# Nanobody replacements against hydrogenase maturation factor HypA

Target, HypA from the PVC group: MHEMSIAIEIVHQAERIAREHQASRVDEIEVEVGVMQQVVHEALHLAFEAAVEQTWLQGVKLRITEEPLAAICDDCQNTFTPQIDCFVCPRCGQANARITAGDQILLKSMVCQTPEETAES

Starting nanobody, numbered sequentially along the chain: QVQLQESGGGLVQAGGSLRLSCAAAGRISSILLMGWFRQAPGKEREFVGTMFWRGGGTYYADSVKGRFIISRDNAKNTVYLQMNSLKPEDTAVYYCAAIAREDGGPPSYIYWGQGTQVTVSS

Backbone model:
């Protein structure tokens, strides 16, 4: 399942980052999903719950935000949202554009606890 | 640099079928979307259909729904357009388009092929 592969990658990245920061627990993970990834949010939530089961991340909250597609025309510098049925710049009609948003899945933030937070009197 | 190569165009009688191919070549780290547009003489380029790469969702223009089928071969970075029940009105240059990322990461770019001629005789 497409969403399961995404969930596994998120877990791997979260584990790496948490280990690098010596976190004792991860409370929340925020993932920004570009619309081009065709992610069903409910399916990703379910896949993520399955992916963290029986790991030390079990019970972490996943927050998903969606990033719309954005592009800039290299010919006239107009910014626009490409549509699935139209890839040309609506201002000048040229087909030279680069994508500036909406084409990635990013782990945006993590809320963690460290041993220092639990040991203080 | 990413390049798109179309193939499979030609002359066909009305009611016939053709299959177009478009391969993405070059230093590609990921494909987000690939699809097909067409341009008939004296007309603007129009949408035919696209496929989202990771999810496989397909979208078609109303004029081709039920007759044209988009498919892919992930291992070859290739999208296909199976055109059935062809009509003279389907005569056009067919262009492949893609949104893809090159090696080295963002940004993604919109790429176009050179086009392949499809002629449907009555």
């Amino acid at each position: 399942m497409h969403e399961m592969s995404i969930a596994i990658e998120i877990v791997h990245q979260a584990e790496r980052i948490a280990r690098e920061h010596q976190a004792s627990r991860v409370d929340e993970i925020e993932v920004e999903v570009g619309v081009m990834q065709q992610v069903v949010h409910e399916a990703l939530h379910l896949a993520f719950e399955a992916a963290v089961e029986q790991t030390w991340l079990q019970g972490v909250k996943l927050r998903i935000t969606e990033e719309p597609l954005a592009a800039i025309c290299d010919d006239c510098q107009n910014t626009f949202t490409p549509q699935i049925d139209c890839f040309v710049c609506p201002r000048c009609g040229q087909a030279n554009a680069r994508i500036t948003a909406g084409d990635q899945i990013l782990l945006k933030s993590m809320v963690c606890q460290t041993p220092e937070e639990t040991a203080e009197s | 640099q990413v390049q798109l190569q179309e193939s499979g165009g030609g002359l066909v009688q009305a009611g016939g079928s053709l299959r177009l191919s478009c391969a993405a070549a070059g230093r590609i780290s990921s494909i987000l979307l690939m699809g097909w547009f067409r341009q008939a003489p004296g007309k603007e380029r129009e949408f035919v259909g696209t496929m989202f790469w990771r999810g496989g969702g397909t979208y078609y223009a109303d004029s081709v729904k039920g007759r044209f089928i988009i498919s892919r071969d992930n291992a070859k970075n290739t999208v296909y357009l199976q055109m059935n029940s062809l009509k003279p009105e389907d005569t056009a240059v067919y262009y492949c388009a893609a949104i893809a990322r090159e090696d080295g990461g963002p940004p993604s770019y919109i790429y176009w092929g050179q086009g392949t001629q499809v002629t449907v005789s009555s």

All structures and binding effects described here are computed predictions, not measurements.

## CDR2 and the CDR3 edge

Round 1. As a result of T50→Y and F52→S, predicted affinity decreases relative to the parent, meaning the best design so far. In the parent's CDR2, T50 only grazes target I84 and F87, while F52 rests against target M36, Q38 and I84. The variant cannot be placed reliably. Crowding by tyrosine and loss of the phenyl ring are both plausible causes. The starting design stays.

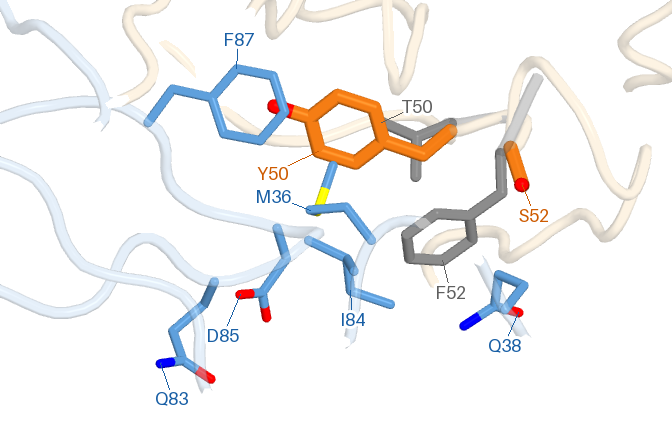
T50→Y and F52→S laid onto the parent's pose near target M36, Q38, I84 and F87, with old side chains gray, new ones orange and target residues blue. Here and below, any dashes link polar atoms that lie close in one sampled model; the text follows the consensus of the predictions, so the two can differ.

Round 2. G57→R with Y109→R, versus the parent: stronger in the prediction. In CDR2, G57 has no steady contact, and R57 just brushes target Q38. In CDR3, R109 keeps the tyrosine's packing on target R98 and adds a salt bridge to D74 and a hydrogen bond to N96. These polar links may outweigh a lost hydrogen bond from binder R101 to the target D103 backbone, though neither arginine is tested alone. Both are carried forward.

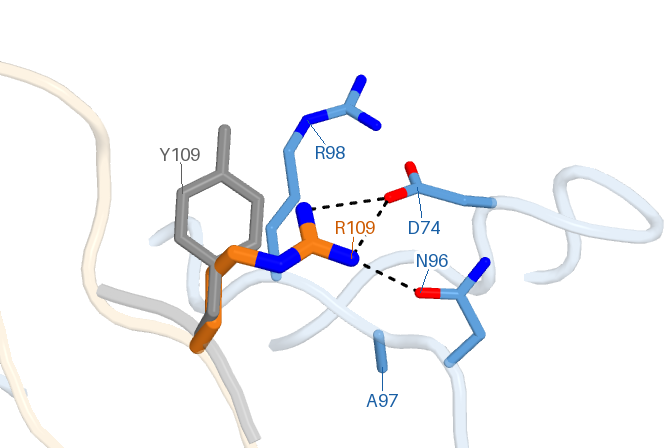
Y109→R with target D74, N96 and R98.

Round 3. S108→R probably impairs binding severely, according to the prediction. This CDR3 serine pairs backbone to backbone with target I99, packs against target I99 and D103, and hydrogen-bonds to D103. Arginine might seem a natural partner for aspartate, but the variant finds no dependable pose. The site may suit a short polar side chain better. The parent is kept.

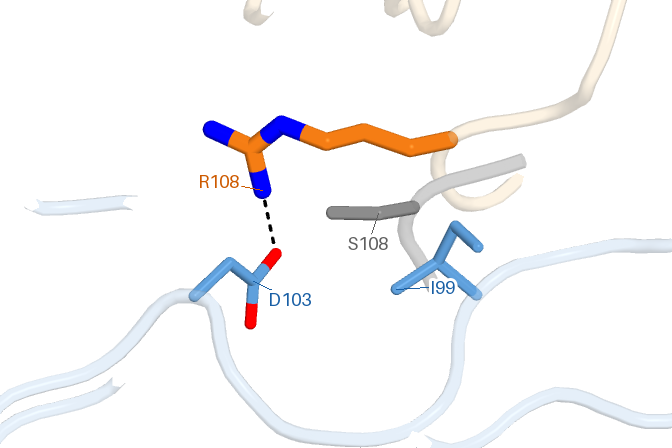
S108→R with target I99 and D103.

Round 4. It seems that R54→N and R109→Y, placed together in the parent, are inconsequential for predicted binding. In CDR2, R54 hydrogen-bonds to target H2 and Q37 and packs against both and I6; N54 retains only a bond to Q37. Y109 keeps the contact with target R98 but gives up D74 and N96. Unless the two changes offset each other, that salt bridge matters less than round 2 suggests. The parent keeps both arginines.

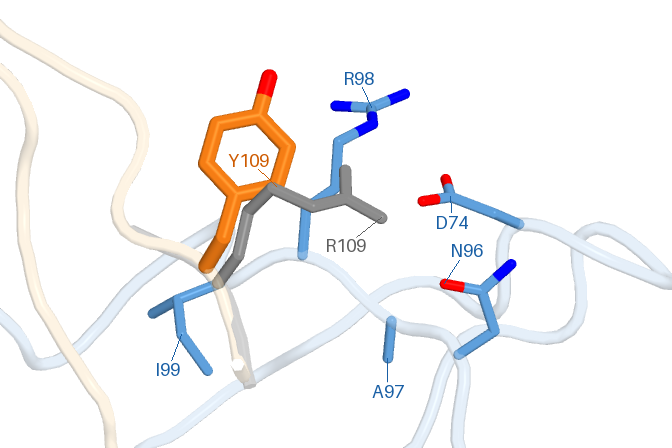
R109→Y with target D74, N96 and R98.

## The face around target M36, I84 and F87

Round 5. Binding-wise, the variant with Y59→M and I99→Y is predicted to be greatly impaired. Binder Y59 in CDR2 lies against target I84, and binder I99 in CDR3 nestles among target M36, F87 and I99. No trustworthy pose emerges. A long ring with a hydroxyl may fit this nonpolar cluster poorly, but the methionine could also be responsible. Neither is retained.

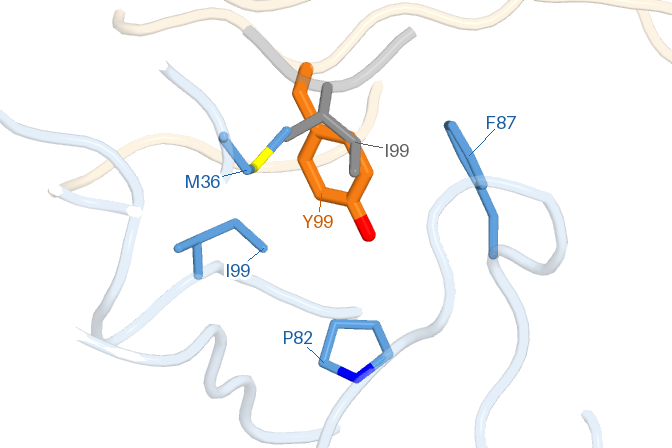
Binder I99→Y with target M36, P82, F87 and I99.

Round 6. The variant with L33→Y and G55→T is predicted to be a better binder than the parent. In CDR1, Y33 preserves leucine's packing on target M36 and F87, extends it to I84, and hydrogen-bonds to the I84 backbone. In CDR2, T55 meets target H2 and Q38, where glycine had no steady partner. Binder R57 also gains a salt bridge to target E3 and a bond to the Q38 backbone. Binder A97 loses target F87, and binder R109 loses N96. Either added side chain could explain the gain, and both pass into the new parent.

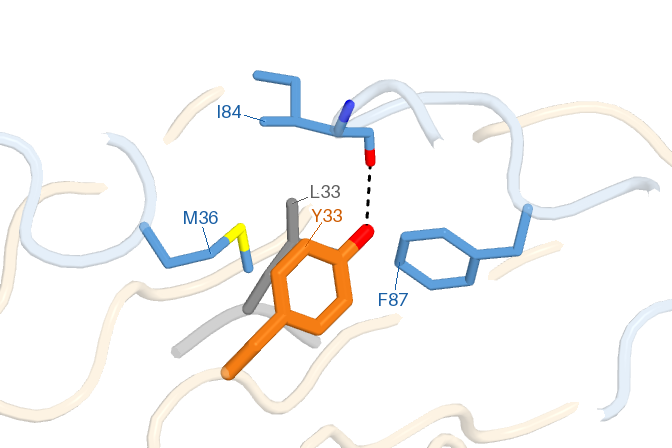
L33→Y with target M36, I84 and F87.

Round 7. As a result of F52→W, computed affinity increases. Surprisingly, tryptophan only skims target I84, whereas phenylalanine packs on M36, Q38 and I84. The pose shifts: the backbone of binder I31 now hydrogen-bonds to target Q38, binder L32 trades D103 for Q38, and binder Y33 reaches Q83 while losing M36 and its bond to I84. The larger ring may help by reseating the nanobody, since its own contacts do not explain the gain. W52 is carried forward.

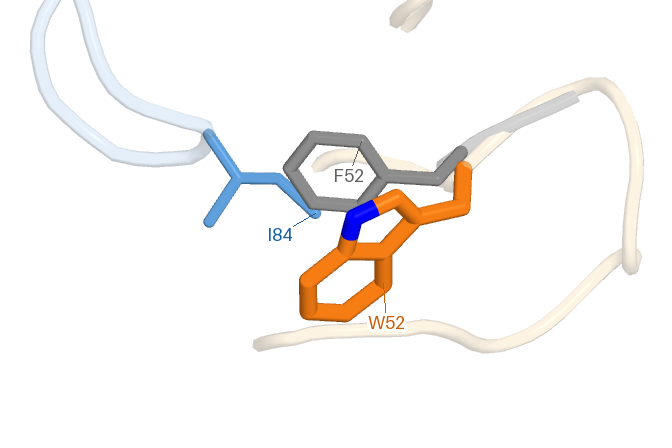
F52→W near target I84, with the old binder laid onto the new pose.

## CDR3 beside target I99 and D103

Round 8. P107→E with S108→R, versus the parent: far weaker in the prediction. Binder P107 lightly touches target D103, while S108 now packs on target M36 and bonds to D103 through both backbone and side chain. The variant has no reliable pose. Arginine here already fares badly alone in round 3, so the glutamate's share is unclear. The parent stands.

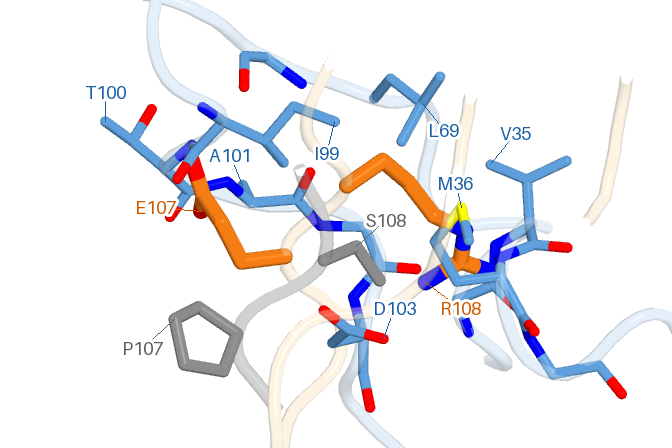
P107→E and S108→R laid onto the parent's pose near target M36, I99 and D103.

Round 9. T50→M with S108→Q probably impairs binding greatly, as modelled. In the parent's pose, binder T50 hydrogen-bonds to the target I84 backbone, a job methionine has no hydroxyl to do. Glutamine can still form hydrogen bonds, but it is longer than the serine beside target D103. No convincing pose is found, and either change could be the cause. Both are dropped.

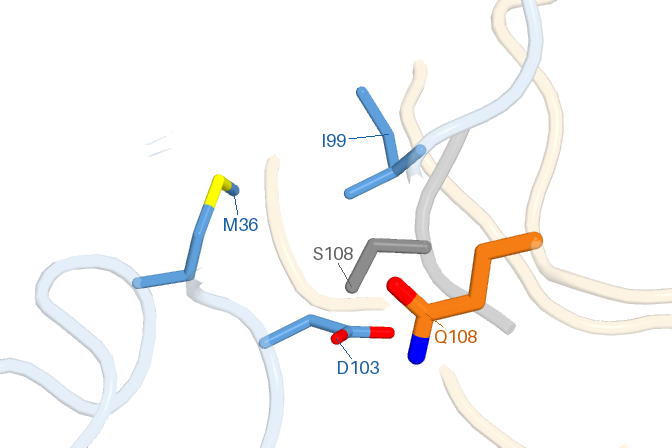
S108→Q with target M36, I99 and D103.

Round 10. It seems that S108→R alone, placed in the present parent, is highly unfavorable to predicted binding. This time there is a pose: R108 forms a salt bridge with target D103, packs on target I99 and D103, and pairs with the target I99 backbone. However, serine's M36 contact disappears, and binder Y33, E44 and R45 lose target Q83, G93 and V88, respectively. Other contacts appear, including the bridge from binder R109 to target D74, so the size of the drop is not readily explained. Making room for arginine may disturb the wider fit. Serine stays.

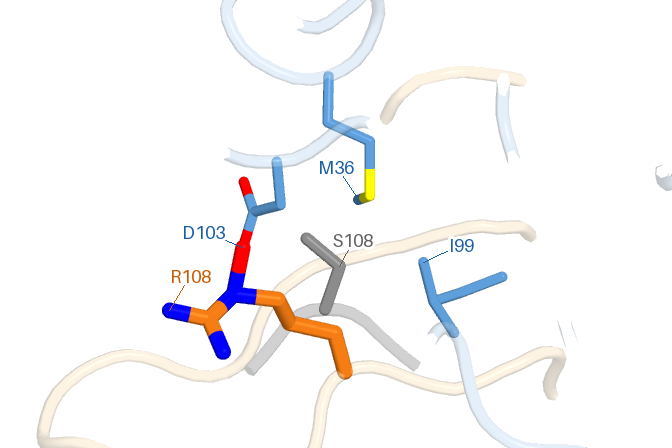
S108→R with target M36, I99 and D103.

Round 11. Binding-wise, the variant with Y59→F and S108→R is predicted to be severely impaired. Binder Y59 packs on target I84 and D85, and phenylalanine removes only its hydroxyl. Arginine again replaces the serine bonded to target D103, and no pose can be trusted. Because S108→R suffices for a large loss, this says little about the hydroxyl. The parent is unchanged.

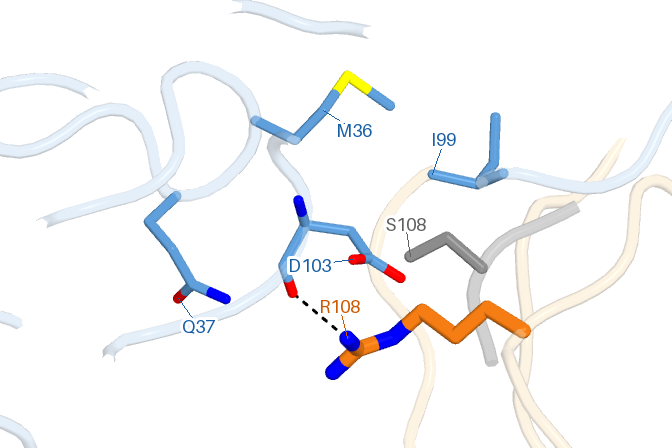
S108→R with target M36, Q37, I99 and D103.

Round 12. The variant with R109→K and I110→A is predicted to be a much worse binder than the parent. Binder R109 by now only grazes target I99, and K109 packs on target R98. Binder I110 covers target F87 and I99, whereas A110 makes just a backbone pairing with target A97. The pose moves, returning binder W52 to target M36 and Q38 but breaking CDR1's contacts with Q38 and Q83. Lost hydrophobic packing at 110 is a likely, though unisolated, cause. Neither replacement is kept.

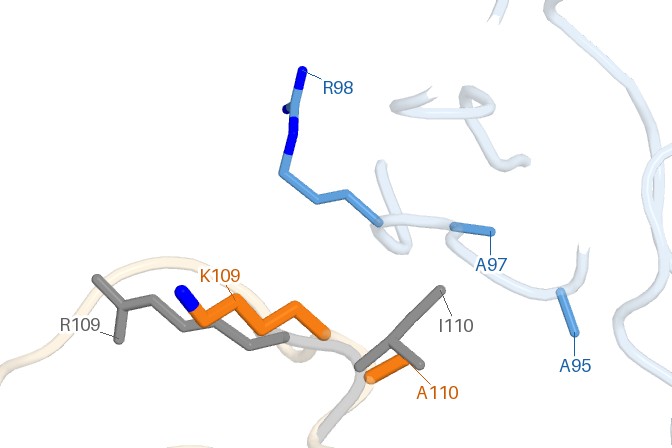
R109→K and I110→A near target A95, A97 and R98, with the old binder laid onto the new pose.

## The loop contacts around target M36 and Q38

Round 13. As a result of L32→P and Y59→R, predicted affinity decreases. In CDR1, L32 spans target V35, M36 and Q38, while proline reaches only M36. Binder R59 keeps target I84 but loses D85, despite the complementary charge. The pose shifts, and binder I31 loses its bond to target Q38. Thinner packing at both sites may be responsible, and proline could also constrain the loop. The parent remains.

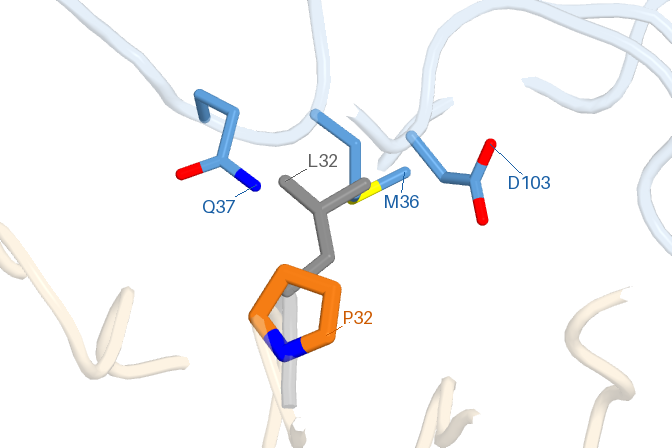
L32→P near target M36, Q37 and D103, with the old binder laid onto the new pose.

Round 14. R54→A with R101→W, versus the parent: computed to be far weaker. Binder R54 hydrogen-bonds to the target Q38 backbone, while alanine merely brushes Q37. In CDR3, R101 packs on target M36, bonds to its backbone and forms a salt bridge with D103. Tryptophan hydrogen-bonds to D103 and packs on Q104, but has no charge and leaves M36. The pose shifts, again pulling CDR1 off target Q38. Either arginine could account for the loss, and both stay.

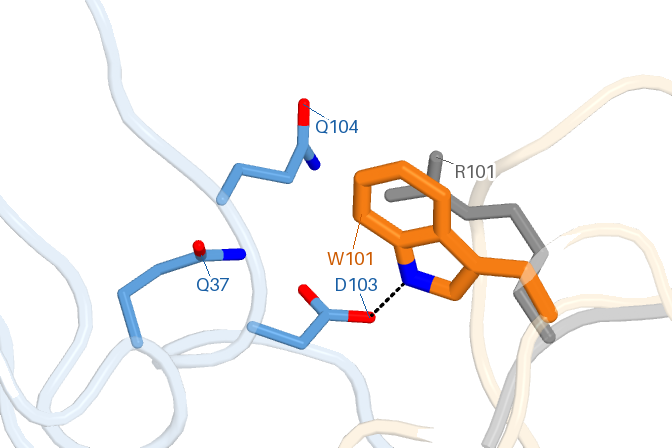
R101→W near target Q37, D103 and Q104, with the old binder laid onto the new pose.

## CDR3 along the target strand at A97 and I99

Round 15. P107→E probably impairs binding greatly, going by the prediction. Proline has only a faint contact with target D103, while glutamate packs on target R98 and forms a salt bridge with it. Yet the pose shifts and CDR1 loses target Q38 and Q83, although binder Y33 regains M36 and its bond to I84. Proline may matter for holding the shape of CDR3, or the new bridge may favor a poorer seating. P107 stays.

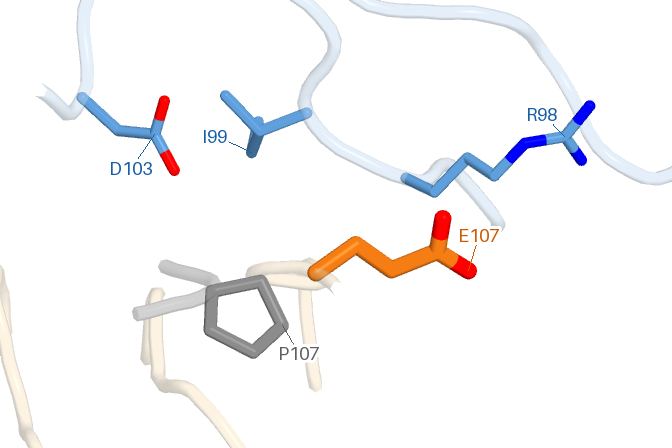
P107→E with target R98, I99 and D103.

Round 16. It seems that A97→D and R109→A, placed in the parent, are strongly unfavorable to predicted binding. Binder A97, at the base of CDR3, sits against target F87, while binder R109 has little contact to lose. The variant gives no credible pose. Burying a carboxylate against a phenyl ring is the likelier problem, although the pair is not separated. Both are discarded.

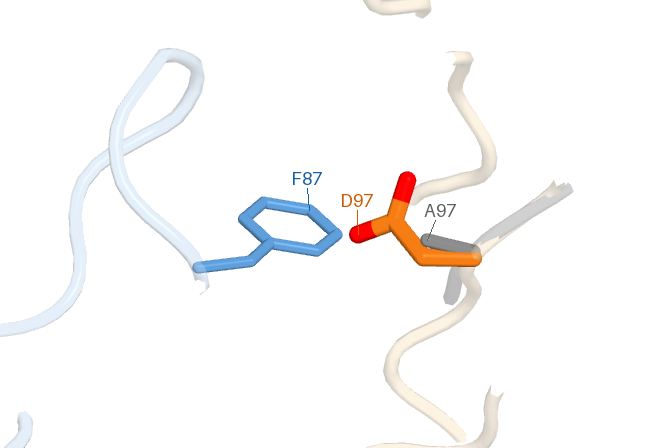
Binder A97→D laid onto the parent's pose beside target F87.

Round 17. Binding-wise, the variant with Y59→L and I110→L is predicted to be heavily impaired. Binder L59 loses target D85 and scarcely reaches I84. Binder L110 keeps target F87 and gains a backbone pairing with target A97, but loses target I99. The pose shifts, and binder L32 exchanges target M36 and Q38 for D103. Both leucines are hydrophobic, which suggests that shape matters at one or both sites. The parent is retained.

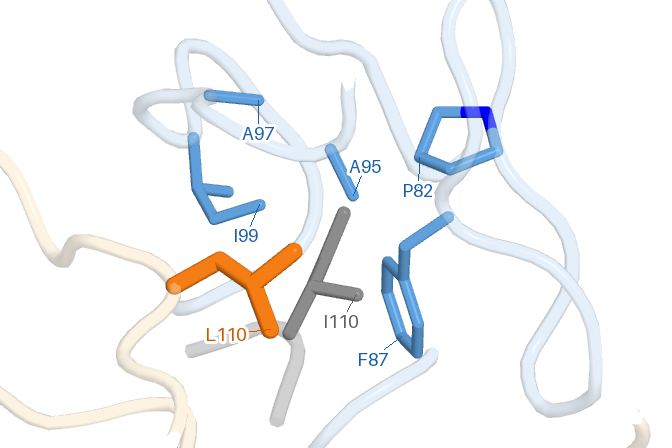
I110→L with target F87, A97 and I99.

## The resulting design and what HypA wants

The best design overall comes from round 7 and carries L33→Y, F52→W, G55→T, G57→R and Y109→R. It is predicted to bind far better than the start, with moderate confidence in the modelled interface.

Its sequence: QVQLQESGGGLVQAGGSLRLSCAAAGRISSILYMGWFRQAPGKEREFVGTMWWRTGRTYYADSVKGRFIISRDNAKNTVYLQMNSLKPEDTAVYYCAAIAREDGGPPSRIYWGQGTQVTVSS

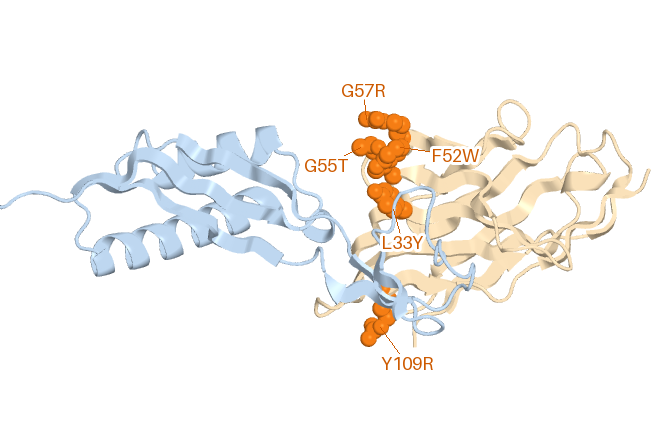
The whole complex, with the target pale blue, the binder pale orange and side chains that differ from the start as orange spheres.

The predictions favor a close nonpolar fit around target M36, I84 and F87. On the binder, this means a small, uncharged A97, isoleucines at 99 and 110, leucine at 32 and tyrosines at 33 and 59. Framework F37 and W112 add cover on target F87, and binder F47 meets target D85. Most of these preferences rest on paired replacements or on contacts alone.

Around that core, the predictions favor a short polar S108 and a positive R101 at target D103, binder T50's hydroxyl at the target I84 backbone, and bonds from binder I31 and R54 to target Q38. Single replacements support tryptophan at 52 and proline at 107, both apparently acting indirectly, as well as serine at 108. Binder T55, R57 and R109 have no firm contacts in this pose, so their individual value is uncertain.

The predictions argue against arginine at 108 and glutamate at 107, even though each can form a salt bridge. More tentatively, they discourage charge against target F87, larger residues at binder 50 and 99, smaller ones at 110, and changes that pull CDR1 away from target Q38.